# Fitting a helical minibinder to a charged face of a UPF0234 protein

This site on the bacterial UPF0234 protein ENN55_05460 mixes acidic and basic side chains across helices and loops, with only small nonpolar patches between them. A binder has to displace water from these groups and offer them suitable partners in return.

Target sequence: MAKDASFDIVSKVDMQEVVNAVDQALREISTRYDLKDSNTEINLDKEKRMIKITSADDYKVRASNDVLKNKMVKRGIPLKALNEKEPYESGLNKTVMEIAIQDGIPQEKAKEIVKAVKEAKLKKVQASIQGDVVRISGPKRDDLQEAISLLKEKDFGIDMQFDNYR

Starting 80-residue minibinder: NREEKRELRRDLKRQYRDIVEYIEEEFSKDEGKKYKKALKKLRKALLRRVDRTDDPEELDFIDYILSRFLIYLEELRQRR

Here is the predicted structure of the unmutated complex.
């Protein structure tokens, strides 16, 4: 009953850092020449992991989103974790952009990761879906490092981290 | 007007500093020098345009351009 080594593939965004980035963005928007009179609002719903930017028109919304992304980049929040939806007009002559923040590994991407590990035919390396993470296990740490190298080379279109080493 | 252009120059100075800091934190010294050189040229061109234009739409666009430069750099960093 030898105990295998393992790690998890996770996709985490620190929501307190998102709060901080939104606060910083709103401060800059309030003073920026191109945005200060736009009446821009940025609302973060931490439970739904959604950001809603509301501003005067399409330009103001996109510019405000770029200010927000600047603050996110500086705070280490991965832009790959953001799903930006096309702006739309609301019934109050406002433009709205909704941005979803990824929470964990999506099920379809988890299946792609498991398939990629399986197809690599690494000796005794197993991949399993564990809720919103993917666990990779095997008898030797060298085999796990090989799996990490493989996964870093492939682009699954999501932000992911390797965590929970055992 | 003169006050609006002063505000815009202040915005550009703040953004320039932020992007320099990002470059120094995220890129090697050699790559960082390349991107700082490009940024310096861009800022100089934008400041010159601020002096020469009275078009309010162009002034808005000038304030926007540096935000795009940082996002462009982050996209390049992620492709490496």
């Amino acid at each position: 009953m030898a105990k295998d080594a393992s790690f998890d593939i996770v996709s985490k965004v620190d929501m307190q850092e998102v709060v901080n980035a939104v606060d910083q963005a709103l401060r800059e928007i309030s003073t920026r020449y191109d945005l200060k009179d736009s009446n821009t609002e940025i609302n973060l719903d931490k439970e739904k992991r959604m950001i809603k930017i509301t501003s005067a028109d399409d330009y103001k919304v996109r510019a405000s989103n770029d200010v927000l992304k600047n603050k996110m980049v500086k705070r280490g929040i991965p832009l790959k974790a953001l799903n930006e939806k096309e702006p739309y007009e609301s019934g109050l002559n406002k433009t709205v952009m909704e941005i979803a923040i990824q929470d964990g590994i999506p099920q379809e991407k988890a299946k792609e990761i498991v398939k990629a590990v399986k197809e690599a035919k690494l000796k005794k390396v197993q991949a399993s879906i564990q809720g919103d993470v993917v666990r990779i296990s095997g008898p030797k740490r060298d085999d796990l490092q090989e799996a990490i190298s493989l996964l870093k080379e492939k682009d699954f279109g999501i932000d992911m981290q390797f965590d929970n080493y055992r | 007007n003169r006050e609006e252009k002063r505000e815009l120059r202040r915005d550009l100075k703040r953004q320039y500093r932020d992007i320099v800091e990002y470059i120094e934190e995220e890129f090697s010294k050699d790559e960082g020098k390349k991107y700082k050189k490009a940024l310096k040229k861009l800022r100089k061109a934008l400041l010159r345009r601020v002096d020469r234009t009275d078009d309010p739409e162009e002034l808005d666009f000038i304030d926007y351009i540096l935000s795009r430069f940082l996002i462009y750099l982050e996209e390049l960093r992620q492709r490496r």

The binder meets the target with its first and third helices, and each design is made from the current lead. All structures and binding outcomes here are computed, not measured.

## Leucine 70 to phenylalanine and glutamine 78 to glutamate

On the binder's third helix, Leu70 rests against the target's Asn70 and Val73, while Gln78 has no steady partner. This variant is predicted to bind more tightly than the starting design and becomes the current lead.

Phe70 keeps the same neighbours. Glu78 now lies against the target's Pro78, Leu79 and Lys80, hydrogen bonding to the backbone of the last two. That added anchor plausibly outweighs the hydrogen bonds lost at binder Tyr64 and Ser67, although neither replacement is tested alone.

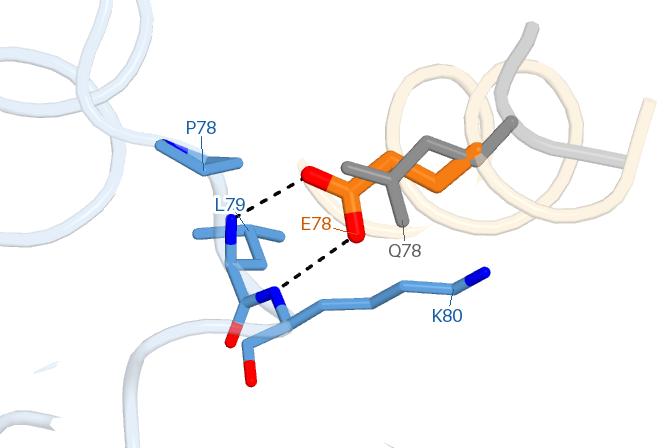
Glutamine 78 to glutamate, with the old side chain in gray, the new one in orange, and target Pro78, Leu79 and Lys80 in blue. These views use one predicted model apiece and draw its polar contacts as dashes; the description keeps to bonds found in a majority of the models.

## Aspartate 60 to arginine and aspartate 63 to lysine

Earlier in that helix, Asp60 forms a salt bridge with target Lys60. Asp63 pairs with target Arg32 and hydrogen bonds to the loop backbone at Tyr33 and Asp34. With both replacements, the modelled interface becomes far weaker, so the aspartates stay.

No reliable bound arrangement emerges. Positive charges facing the target's arginine and lysine are a likely cause.

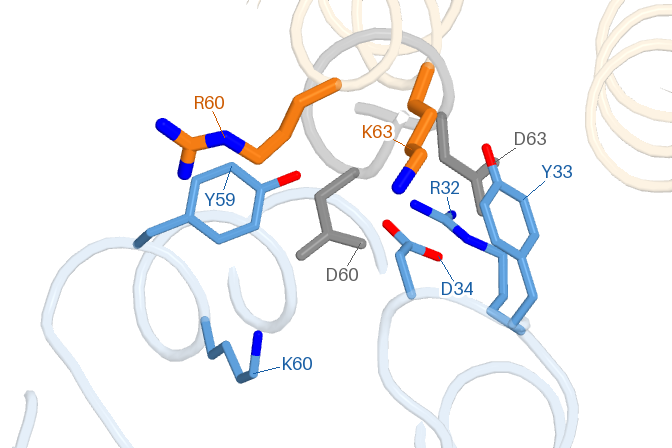
Aspartate 60 to arginine and aspartate 63 to lysine, beside target Arg32, Tyr33, Asp34, Tyr59 and Lys60.

## Tyrosine 64 to histidine

The binder's Tyr64, midway along the third helix, leans on target Tyr59 and Ala63. The variant's predicted grip is tighter than before, and it becomes the current lead.

His64 keeps both contacts and hydrogen bonds to target Asp66, while binder Ser67 gains hydrogen bonds to target Asn70. The smaller polar ring may let the helix settle more snugly.

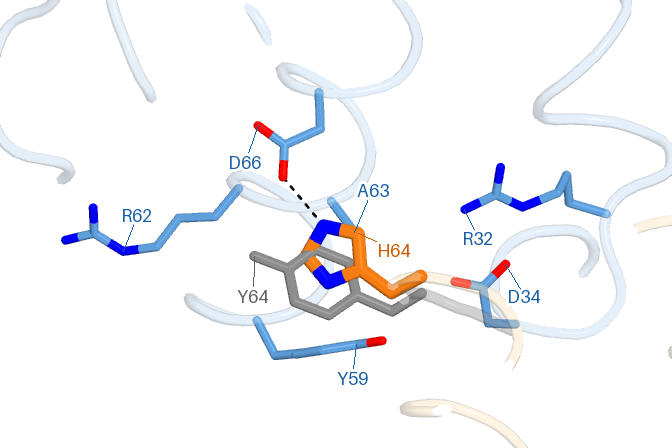
Tyrosine 64 to histidine, near target Tyr59, Ala63 and Asp66.

## Glutamate 21 to leucine and glutamate 74 to arginine

Glu21, on the binder's first helix, pairs with target Lys74. Glu74, on the third, lies against target Val73 and Leu79. These replacements are expected to leave the binder holding far less tightly, and both are dropped.

Without a dependable complex, the cause is uncertain. Removing two acids and adding a base may be unfavourable near the target's lysines, or arginine may simply fit poorly.

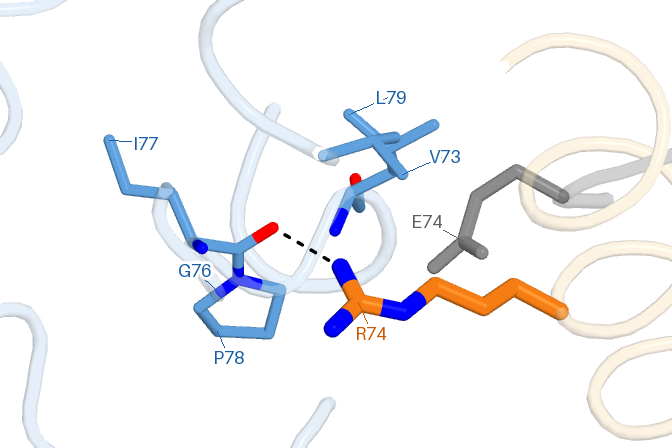
Glutamate 74 to arginine, near target Val73, Pro78 and Leu79.

## Aspartate 63 to asparagine and phenylalanine 70 to threonine

Binder Asp63 holds the target loop from Arg32 to Asp34, and Phe70 covers target Asn70, Val73 and Lys74. The prediction is essentially no change in binding, and the current lead stands.

Asn63 loses the salt bridge but hydrogen bonds to target Asp34, no longer setting one acid beside another. Thr70 covers less surface but hydrogen bonds to target Asn70. These trades may roughly cancel.

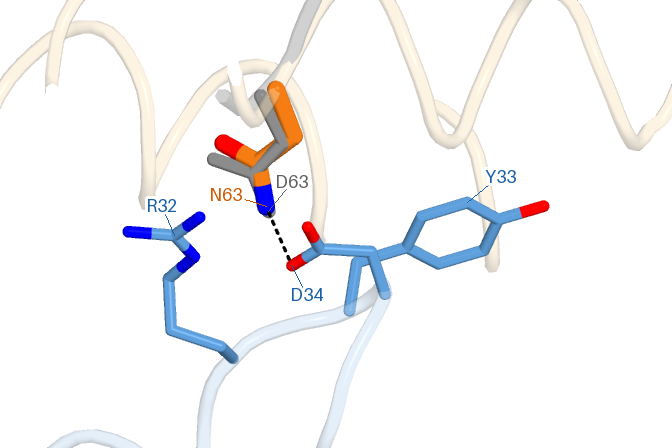
Aspartate 63 to asparagine, beside target Arg32, Tyr33 and Asp34.

## Aspartate 18 to asparagine

Asp18, on the binder's first helix, only grazes target Lys71 and Lys74. Taken alone, this replacement is predicted to weaken binding greatly, so Asp18 stays.

The variant has no convincing placement on the target, and such faint contacts do not explain so large a loss. Longer-range attraction between the acid and the lysines is one possibility.

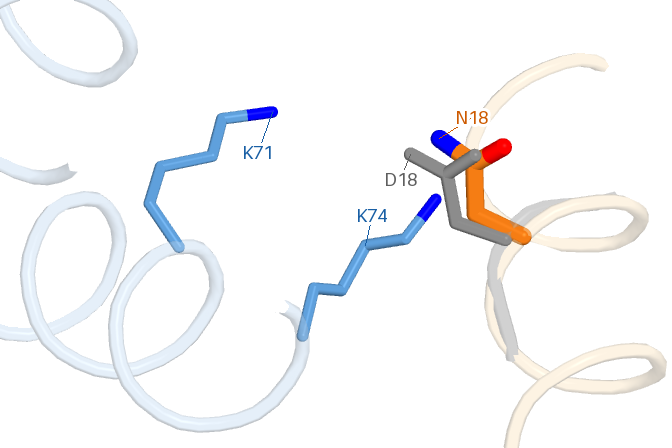
Aspartate 18 to asparagine, overlaid on the earlier design's pose near target Lys71 and Lys74.

## Tyrosine 22 to arginine and aspartate 60 to serine

The binder's Tyr22 touches target Val73, while Asp60 contacts target Asp34, Tyr59 and Lys60. This variant is computed to bind less tightly than the current lead and is set aside.

Arg22 scarcely reaches the target. Ser60 keeps the backbone hydrogen bond to target Tyr59 but loses the salt bridge to Lys60, and binder Glu21 and Ser67 also lose polar contacts. Either replacement could be responsible.

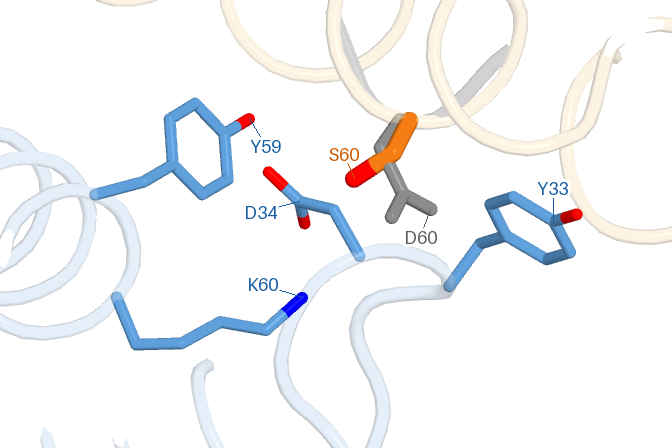
Aspartate 60 to serine, near target Asp34, Tyr59 and Lys60.

## Glutamate 21 to asparagine and phenylalanine 61 to methionine

Binder Glu21 forms a salt bridge with target Lys74, and Phe61 brushes target Tyr59. The modelled grip is about as tight as before, and neither replacement is kept.

Asn21 has no lasting contact, and Met61 remains peripheral. The salt bridge therefore seems dispensable, which casts some suspicion on Arg74 in the earlier pairing with Leu21.

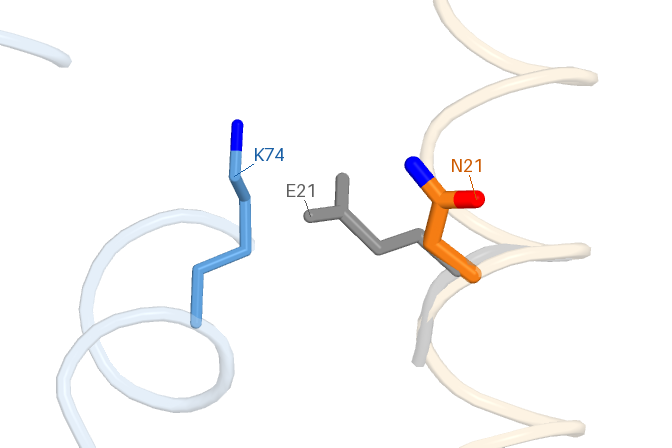
Glutamate 21 to asparagine, beside target Lys74.

## Isoleucine 71 to asparagine

Ile71, on the binder's third helix, sits against target Asp66 and Lys69. The replacement is expected to leave binding far weaker, so isoleucine stays.

No trustworthy complex is found. Isoleucine probably covers the hydrocarbon portions of those charged side chains, a job poorly suited to an amide that needs hydrogen bonding partners.

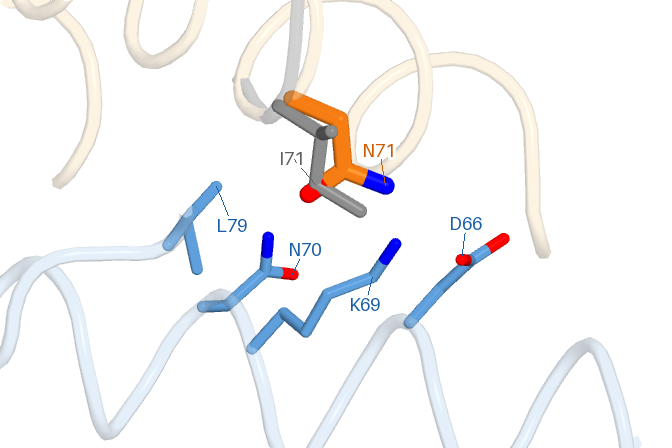
Isoleucine 71 to asparagine, overlaid on the earlier design's pose among target Asp66, Lys69, Asn70 and Leu79.

## Arginine 14 to alanine

Arg14, on the binder's first helix, pairs with target Glu28. The predicted effect on binding is negligible, and the current lead is unchanged.

Ala14 makes no steady contact. The lost salt bridge may have earned little more than the cost of drawing its charges away from water.

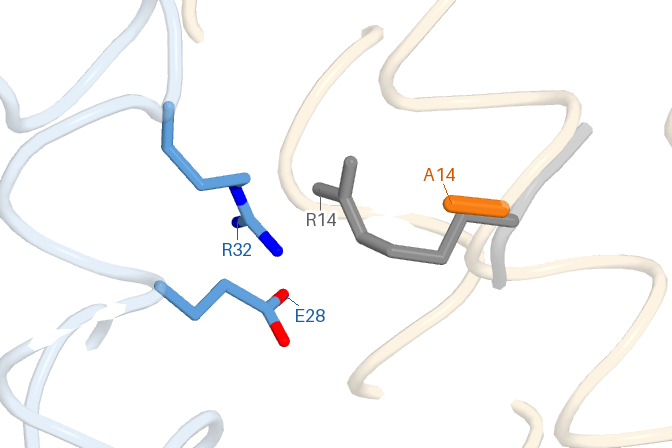
Arginine 14 to alanine, near target Glu28 and Arg32.

## Proline 56 to leucine and aspartate 63 to tyrosine

Pro56, early in the binder's third helix, just reaches target Tyr33, and Asp63 hydrogen bonds to the same loop. Taken together, the replacements are predicted to loosen binding and are not kept.

Leu56 rests on target Tyr33, and Tyr63 hydrogen bonds to target Glu28. However, binder positions 63 and 11 both lose their bonds to the loop backbone. The bulky ring may disturb that network more than new contacts elsewhere can repay, though its effect is not isolated.

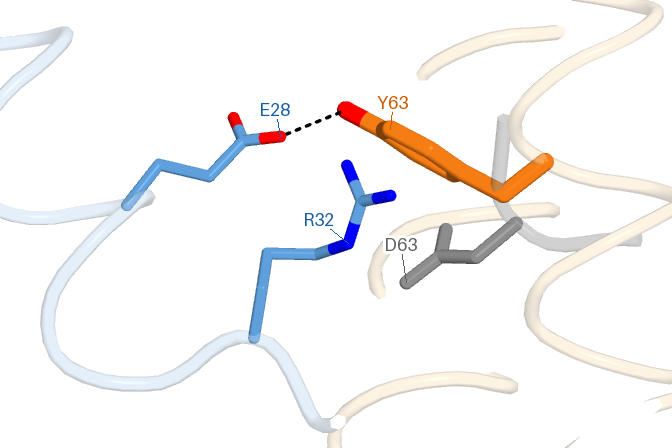
Aspartate 63 to tyrosine, near target Glu28 and Arg32, with the old binder overlaid on the new pose.

## Proline 56 to glutamate and histidine 64 to tyrosine

Binder Pro56 lies at the edge of target Tyr33, while His64 touches target Tyr59 and Ala63 and hydrogen bonds to Asp66. Under these replacements, the computed interface becomes far weaker, and both are discarded.

There is no reliable structure to inspect. Restoring tyrosine undoes an earlier gain, but previous designs docked with Tyr64, so Glu56 probably adds damage of its own.

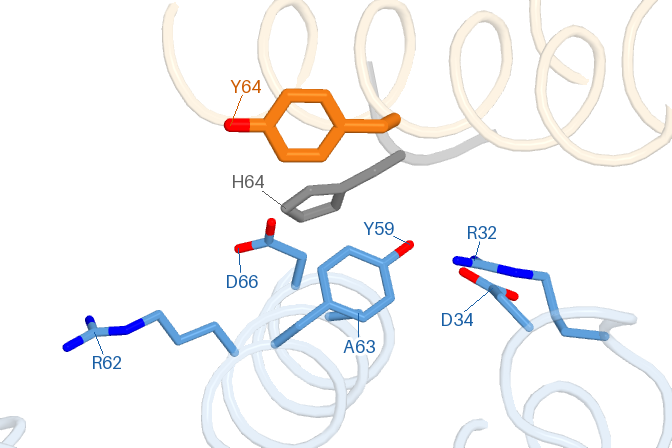
Histidine 64 to tyrosine, near target Tyr59, Ala63 and Asp66.

## Histidine 64 to arginine and phenylalanine 70 to valine

Binder His64 hydrogen bonds to target Asp66, and Phe70 spans target Asn70, Val73 and Lys74. The predicted grip is no appreciably tighter or looser, so the current lead stays.

Arg64 forms a salt bridge with target Asp66, while Val70 touches only Asn70. The new charge pair may offset the lost packing, or both changes may matter little.

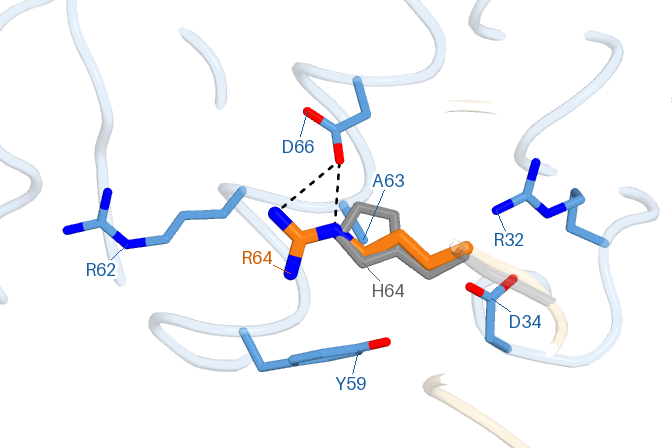
Histidine 64 to arginine, near target Tyr59, Arg62, Ala63 and Asp66.

## Leucine 59 to methionine and serine 67 to threonine

On the binder's third helix, Leu59 lies against target Tyr33, and Ser67 hydrogen bonds to target Arg32 and Asn70. The pair is expected to leave the binder holding more tightly, and this design becomes the current lead.

Met59 stays on target Tyr33. Thr67 keeps the bond to target Arg32 and adds packing against Asp66, while binder Asp18 takes over hydrogen bonding to target Asn70. Threonine's extra methyl may improve the fit, but methionine could contribute too.

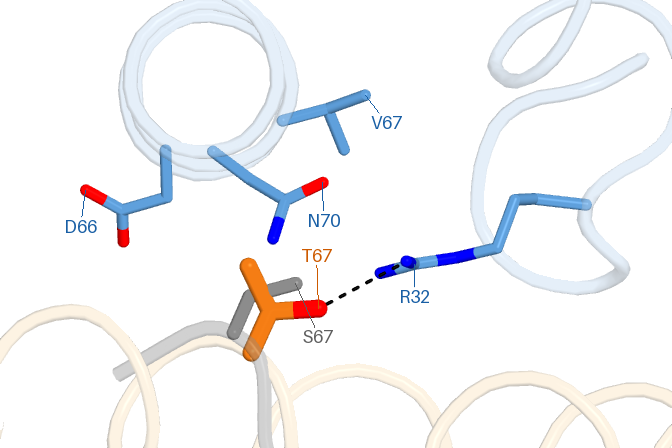
Serine 67 to threonine, among target Arg32, Asp66, Val67 and Asn70.

## Threonine 67 to isoleucine

Binder Thr67 hydrogen bonds to target Arg32 and touches Asp66. The prediction is that binding stays about the same, and threonine is retained.

Ile67 gives up the hydrogen bond but nestles against target Asp66, Val67 and Asn70. Broader packing seems to compensate for polar contacts lost here and at binder Asp18 and Asp63.

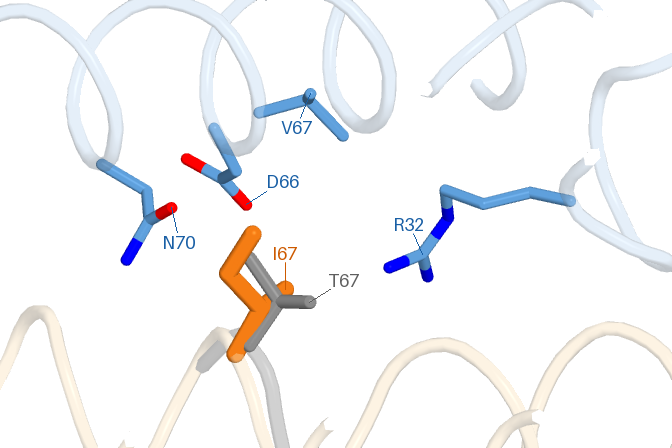
Threonine 67 to isoleucine, among target Arg32, Asp66, Val67 and Asn70.

## What this target wants from a binder

The best design overall carries Met59, His64, Thr67, Phe70 and Glu78, and is predicted to bind far more tightly than the start.

Final sequence: NREEKRELRRDLKRQYRDIVEYIEEEFSKDEGKKYKKALKKLRKALLRRVDRTDDPEEMDFIDHILTRFFIYLEELRERR

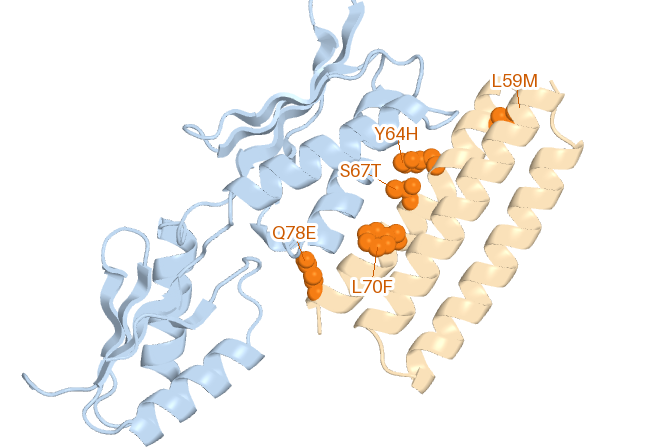
The final complex, with the target in pale blue, the binder in pale orange, and side chains that differ from the start as orange spheres.

The predictions favor a third helix anchored at both ends. At one end, binder Asp60 and Asp63 meet the target's Lys60 and Arg32 loop, with nonpolar Met59 against target Tyr33. At the other, binder Glu78 accepts hydrogen bonds from the target's backbone. Between them, the favored binder has a partner for target Asp66 at position 64 (histidine over tyrosine), threonine or isoleucine at 67, and nonpolar isoleucine at 71. On its first helix, the acid at 18 appears important, whereas the salt bridges from 14 and 21 seem expendable.

In the combinations tried, binder position 70 tolerates smaller side chains and 63 tolerates asparagine. The predictions argue against asparagine at 18 or 71. On evidence from paired replacements only, they also discourage positive charges at 22, 60, 63 and 74, serine at 60, a bulky ring at 63, and glutamate at 56.